Substitutions in a minibinder against a bacterial DUF4007 domain-containing protein

The starting design was an 88-residue minibinder that laid its second helix across a bacterial DUF4007 domain-containing protein, with the first and third helices touching at the edges. All structures and binding outcomes here were computed rather than measured.

Target: MKFKFRAHDTFFIRKGWLNKGMRNVQDDPQVFMGVNGNPMDILGIGANMVKALRYWLQAVGLTEEPPAGRKVQNFTNFGTVVYENDPYFEEMGTLWLLHYKLATNKTDATAWYYFFNEFKLSEFTRDDFVVQLNNYIRINDDEVSERSLEDDYNCIINTYVPRIKSNPEKVQPESNIDCPLGELGLIDIANKKEKIYKKTTPKKDTLHPLILLAVIVDQAAGQREIKISAIQNNTCNAGKVFNLDIITLTNLLYKIELMGYIKVVRTAGLDVVRIEREVDFLECVREYYRAINN

Starting binder: MDFDEFLEEFEELLEQFPEEFDEGDKFFLKQIFMYFLDEYEFHGGRNGRELKERYLEEIREFLKESGVPDYEEALRLIEEVFEEVIRR

Predicted starting complex, target first:
């Protein structure tokens, strides 16, 4: 398996780009291939940003390019559900799902996968991350320049830590260049002078119980009983990807139980979630959108 | 336009900035400049003055919020690079 670094060419996603990209892919699956017109003209952005947008739509799981056959970019099933329900990417649950797809994308967004799943420091510097990631890459028989790892670290920080302060008295949508994932609050500044950042737990009530359920069932792969410790600690599962403490996780599990999807069993040293209603990842996502439209 | 040459010049400028500008600050400033270059290229070299004013205002707001003292010199140096792009 090959890892991928700096595939975004140091561009992170701007606000509005996801809608622009999805709309144009829907209109013409060959938009990025230039078959029916210059993608710069169609998308209204420069050539380097066209390459970045083509990458980012796939990295967050909204689109895919088949490895063989006709050269196209198509919506994934996930991308279809998201675009039909939240075409402007304004719902917090949508942002959590894009984050999940990005943070579990080991092959196309390896630095994000590593940061959330394998990197164990809760407070860290760039050197901490780059040294440890470089070691991880070498253990897996791969090589990459330190500059590429530094660029990915900087891109991660700018993806999750807004650099332009929100001002509720100023409404300037086109002037916001921060990535929309900055609203998740998953990374914060611990010490700006010492350049120390930290992983943070989700703000209360920003992670909907059905988004948590979607991740749990996606990772369960058809299992009907899942250990709470696996949800908390396994690679790509909710505890890792959303940086959940056990208290937050448990509270969300009880909310899911009240909705009738699971039974939480915590007796006699048994700490499991039992699936009571059979749903898959996309069904959970659809149920999320139905729930918030009340 | 030679996007890579201007980007290298801008990166060299950022390396001259004092330590109050951390690597995240420099990366963000570089991102704004890259957006300016990309949009300027999209317009075929037209509207450079309007684009410069818009992106420099975003940089000014960022610098004000950063708490870096005496950011006006940094802003002046950044503007000179923007002007160099427009002159071509």
């Amino acid at each position: 398996m090959k890892f991928k670094f700096r595939a975004h060419d140091t561009f992170f996603i701007r606000k509005g780009w996801l809608n622009k990209g999805m709309r144009n892919v829907q209109d013409d699956p060959q938009v990025f291939m230039g078959v029916n017109g210059n993608p710069m003209d169609i998308l209204g952005i420069g050539a380097n940003m066209v390459k970045a947008l083509r990458y980012w739509l796939q990295a967050v799981g909204l689109t895919e390019e088949p490895p063989a056959g006709r050269k196209v970019q198509n919506f994934t099933n996930f991308g279809t559900v998201v675009y039909e329900n939240d075409p402007y990417f304004e719902e917090m649950g949508t942002l959590w799902l894009l984050h999940y797809k990005l943070a579990t994308n080991k092959t196309d967004a390896t630095a994000w996968y590593y940061f959330f799943n394998e990197f164990k420091l809760s407070e860290f510097t760039r050197d901490d991350f780059v040294v440890q990631l470089n070691n991880y890459i070498r253990i897996n028989d791969d090589e990459v320049s330190e500059r590429s790892l530094e660029d990915d670290y900087n891109c991660i920080i700018n993806t999750y830590v807004p650099r332009i302060k929100s001002n509720p008295e100023k409404v300037q949508p086109e002037s916001n260049i921060d990535c929309p994932l900055g609203e998740l609050g998953l990374i914060d500044i611990a010490n700006k002078k010492e350049k120390i950042y930290k992983k943070t737990t989700p703000k209360k009530d920003t992670l909907h119980p059905l988004i948590l359920l979607a991740v749990i069932v996606d990772q369960a792969a058809g299992q009907r009983e899942i250990k709470i410790s696996a949800i908390q600690n396994n690679t790509c599962n909710a505890g890792k990807v959303f940086n959940l403490d056990i208290i937050t996780l448990t509270n969300l599990l009880y909310k899911i139980e009240l909705m009738g999807y699971i039974k939480v069993v915590r007796t006699a040293g048994l700490d499991v979630v039992r699936i009571e209603r059979e749903v898959d990842f996309l069904e959970c996502v659809r149920e999320y959108y139905r729930a918030i439209n009340n | 336009m030679d996007f890579d040459e201007f980007l290298e010049e801008f990166e060299e400028l950022l390396e001259q900035f004092p330590e109050e500008f951390d690597e995240g600050d420099k990366f963000f400033l570089k991102q704004i400049f890259m957006y300016f270059l990309d949009e300027y290229e999209f317009h075929g070299g037209r509207n450079g003055r309007e684009l410069k004013e818009r992106y420099l205002e975003e940089i000014r707001e960022f610098l004000k919020e950063s708490g870096v003292p005496d950011y006006e010199e940094a802003l002046r140096l950044i503007e000179e690079v923007f002007e160099e792009v427009i002159r071509r």

Along helix 2, binder F27, Q31, M34 and Y35 covered target T10, F11 and F12, while binder F28 rested against target R163, I164 and I177. At one end binder D25 paired with target R163 and K192, and at the other binder D38 and F42 met the target stretch from M40 to M49.

The first mutant, E23S, left predicted binding about the same. At the start of helix 2, serine traded a salt bridge with target R126 for a hydrogen bond to it, suggesting that the charge was dispensable. The starting design stayed.

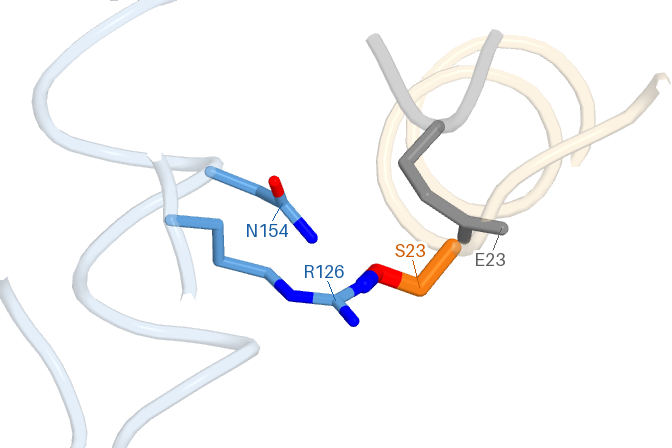
E23S beside target R126 and N154, with the old side chain gray, the new one orange and target residues blue. Dashes in these pictures mark polar contacts in a single prediction; the text goes by what most predictions agree on, which may be fewer bonds.

D25A+Y35K was expected to hurt binding. Alanine removed the charge that paired with target R163 and K192, and lysine replaced a ring lying against target F11, R14, W17, M49 and I177. A positive charge near R14 may have been unwelcome, but the mutant could not be placed reliably, and either substitution could have been responsible.

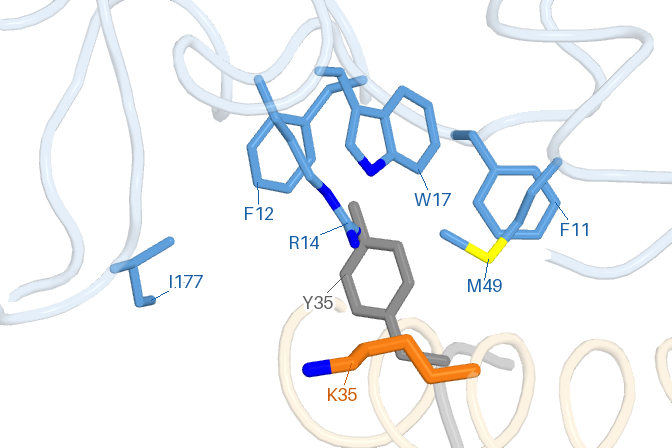
Y35K with target F11, F12, R14, W17, M49 and I177.

With Q31I+Y55E, binding was predicted to diminish. Binder Q31 had rested on target F12 and hydrogen-bonded to the backbone of target T10, a bond an isoleucine side chain cannot make. Binder Y55, in helix 3, had no consistent target contact, so any effect there may have come through the fold. No dependable bound structure emerged.

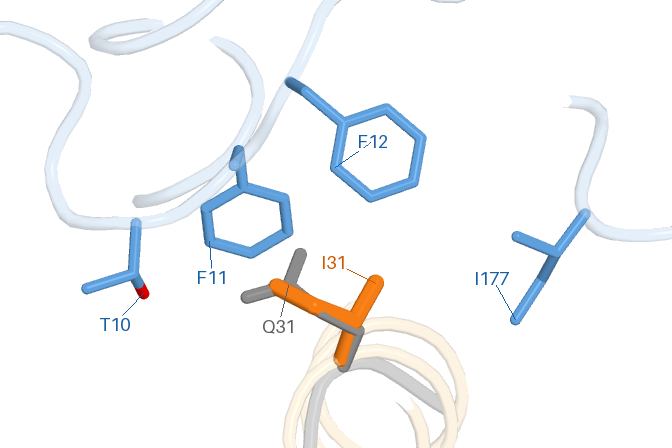
Q31I among target T10, F11, F12 and I177.

E61L made little difference to expected binding and was not kept. This helix 3 position gave up its salt bridge with target K170, and the leucine only grazed target N167, so that peripheral pair seemed to matter little.

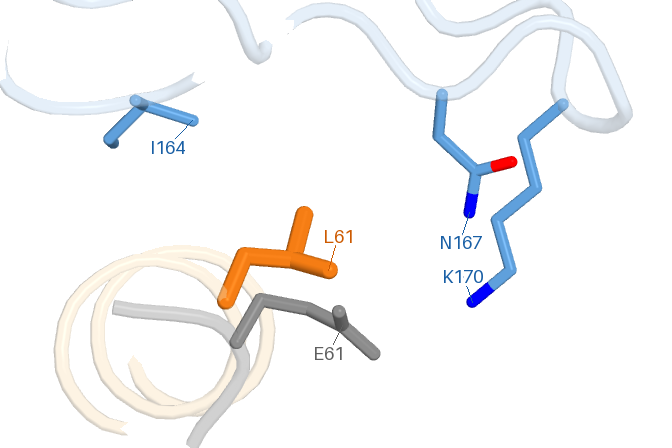
E61L near target I164, N167 and K170.

E65Q+S66N was predicted to boost binding, and it became the best design so far. In helix 3, binder E65 had merely brushed target K165, whereas glutamine hydrogen-bonded to its backbone, plausibly because an amide can donate a bond that a carboxylate cannot. Binder N66 kept serine's faint contact with target K192 and added one with R163. The two substitutions were never separated.

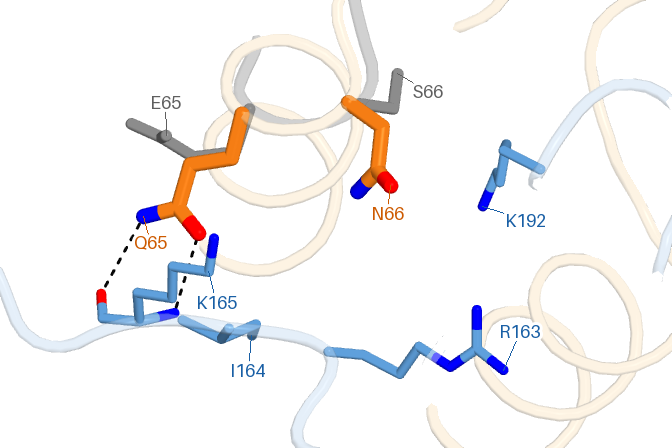
E65Q+S66N alongside target R163, I164, K165 and K192.

Made on that background, F27N+Y35D was expected to help and was carried forward. Binder N27 lost much of phenylalanine's packing but stayed against target N154 and hydrogen-bonded to target N158. Binder D35 exchanged tyrosine's broad contacts for a salt bridge with target R14, still touching target M49. Charge pairing would fit both this result and the earlier lysine mutant, though neither isolated position 35.

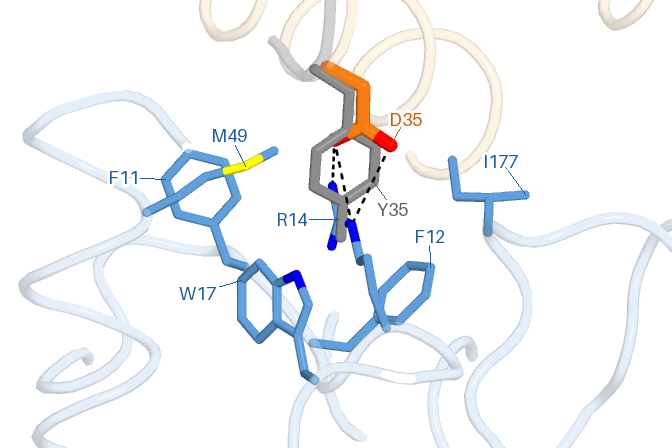
Y35D with target F11, F12, R14, W17, M49 and I177.

D25Q+F42S was predicted to diminish binding sharply relative to the best design so far. Glutamine neutralized the partner of target R163 and K192, while serine removed the ring covering target M40, G44 and I45. Both ends of helix 2 may have lost their grip, although the mutant's placement was too uncertain to tell.

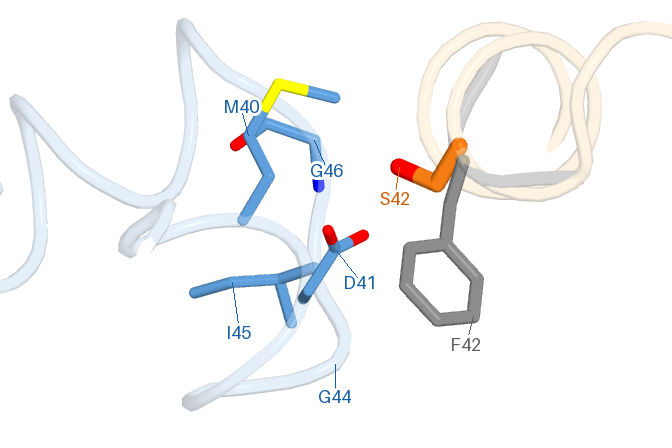
F42S overlaid on the earlier design's pose, by target M40, D41, G44, I45 and G46.

Next came E11Y+Q31Y, expected to hurt badly. In helix 1, binder Y11 lost glutamate's salt bridge with target R147 and found no lasting replacement. Binder Y31 lay against target T10, F12 and N158 but lacked glutamine's hydrogen bonds to T10 and R14. As with isoleucine, packing seemed a poor substitute for those bonds.

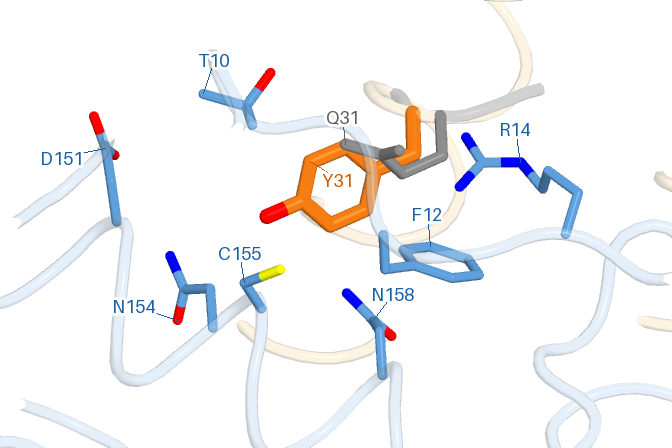
Q31Y amid target residues including T10, F12, R14 and N158.

For M34Y+E61Y, the prediction was greatly diminished binding. Binder Y34 kept methionine's contact with target F11 and added target M49 and a hydrogen bond to N48. Binder Y61, replacing a glutamate that by then hardly reached target K170, hydrogen-bonded to the target backbone from K165 to N167. Binder F28 and Q31 lost contacts with target D178 and R14 respectively, but the contacts did not readily explain so large a drop.

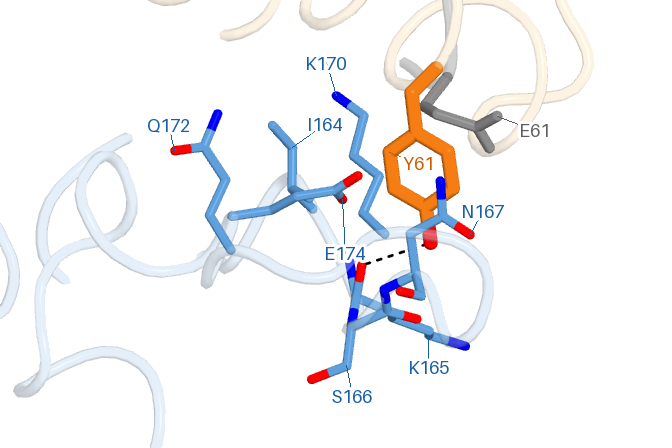
E61Y beside target residues including I164, K165, S166 and N167.

G24D alone was predicted to boost binding and joined the best design so far. Near the start of helix 2, glycine had offered a backbone hydrogen bond to target N158; aspartate instead leaned on target Y197 and hydrogen-bonded to it. Aspartate also generally suits a helix's first turn. These advantages apparently outweighed binder D22 losing its bonds to target R163, K192 and Y197.

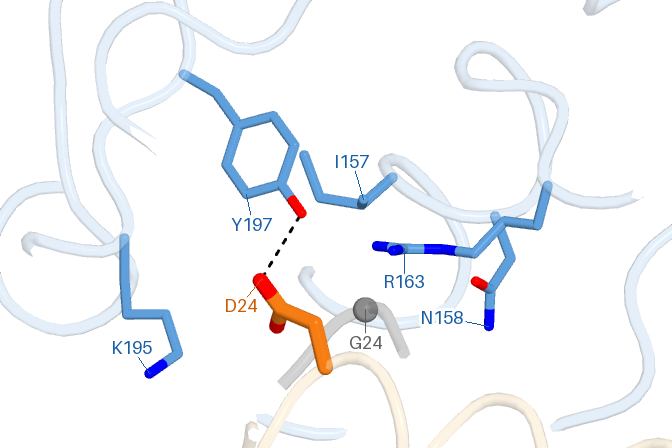
G24D with target I157, N158, R163, K195 and Y197.

F28Q+D38V was expected to hurt severely, and no trustworthy pose was found. Binder F28 had nestled among target F12, R163, I164 and I177, and binder D38 had hydrogen-bonded to the backbone of target G46 and M49. The pair probably mismatched both sites, putting a polar group on a greasy patch and a greasy group against polar backbone.

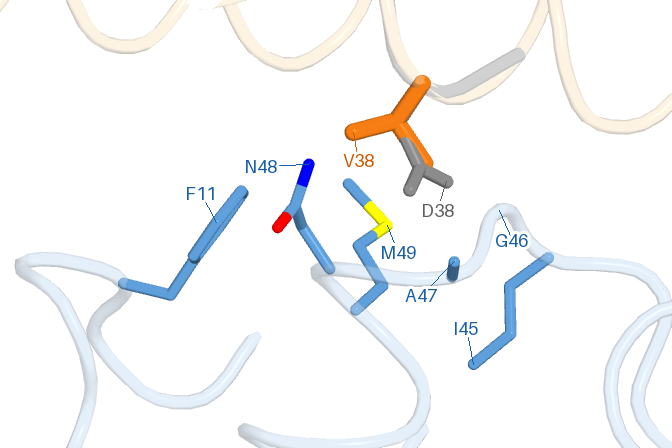
D38V overlaid on the earlier design's pose, near target F11 and I45 through M49.

Predicted binding fell steeply with D22A+F42V. Alanine removed the binder loop's charge that paired with target K195, and valine was probably too short to cover target M40, G44 and I45 as phenylalanine had. The mutant's binding arrangement remained unresolved.

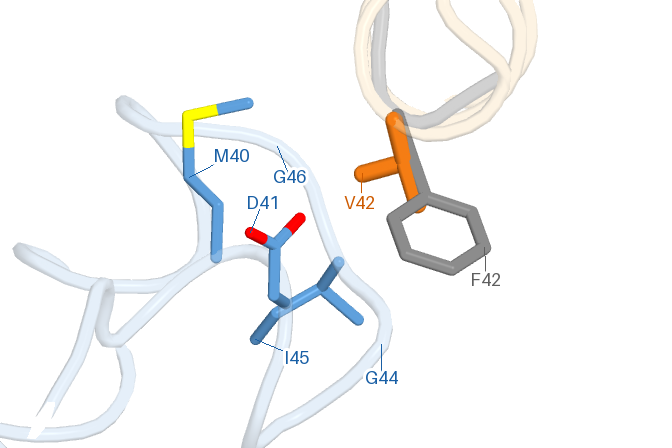
F42V overlaid on the earlier design's pose, by target M40, D41, G44, I45 and G46.

F21M+N27F was expected to help, and both substitutions were kept. Binder loop position 21 had no stable target contact before or after. Restoring binder F27 replaced a hydrogen bond to target N154 with packing across target T10, N154, C155 and N158. That suggested the ring suited this site and D35 had driven the earlier gain, though M21 could have contributed indirectly.

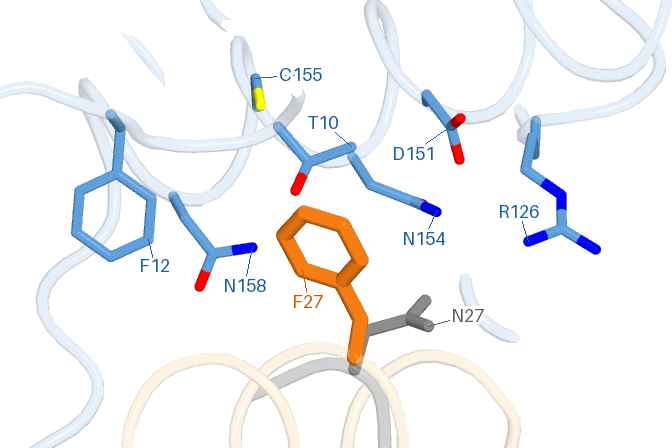
N27F among target residues including T10, N154, C155 and N158.

D25E+D38S was predicted to diminish binding greatly. Binder E25 kept the charge yet lost the salt bridge with target R163, only skimming target K195. Binder S38 retained the hydrogen bond to the backbone of target G46 but lost the one to M49. Side-chain length seemed to matter alongside charge.

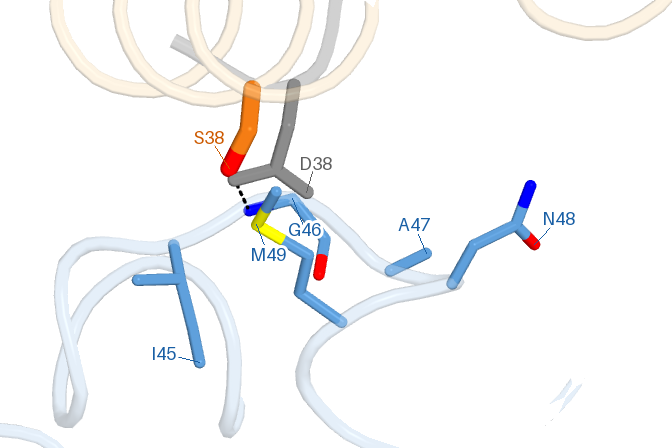
D38S against target I45, G46, A47, N48 and M49.

The best design overall was F21M+G24D+Y35D+E65Q+S66N, predicted to bind far better than the start, with a confidently modelled interface.

Final binder: MDFDEFLEEFEELLEQFPEEMDEDDKFFLKQIFMDFLDEYEFHGGRNGRELKERYLEEIREFLKQNGVPDYEEALRLIEEVFEEVIRR

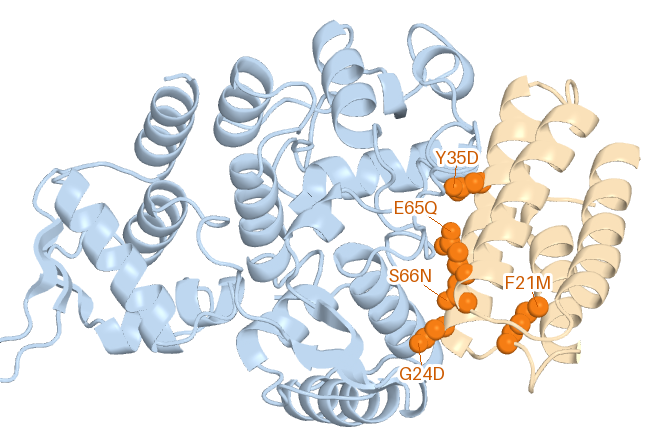
The final complex, with the target pale blue, the binder pale orange and side chains that differ from the start as orange spheres.

The predictions favored an interface carried by binder helix 2. Its phenylalanines supplied the packing: F27 against target N154 to N158, F28 against target F12, I164 and I177, and F42 over target M40, G44 and I45. Its polar residues met specific target partners: D24 with Y197, D25 with R163, Q31 with T10 and R14, D35 with R14, and D38 with the backbone of G46 and M49. In helix 3, amides at 65 and 66 were favored together, while the salt bridges from binder 23 and 61 looked optional.

Mostly on the evidence of paired substitutions, the predictions argued against replacing binder D25 or D38, even conservatively, shrinking F28 or F42, placing a hydrophobic or aromatic residue at 31, putting lysine at 35, or installing tyrosines at 34 and 61 together, despite the extra contacts they made.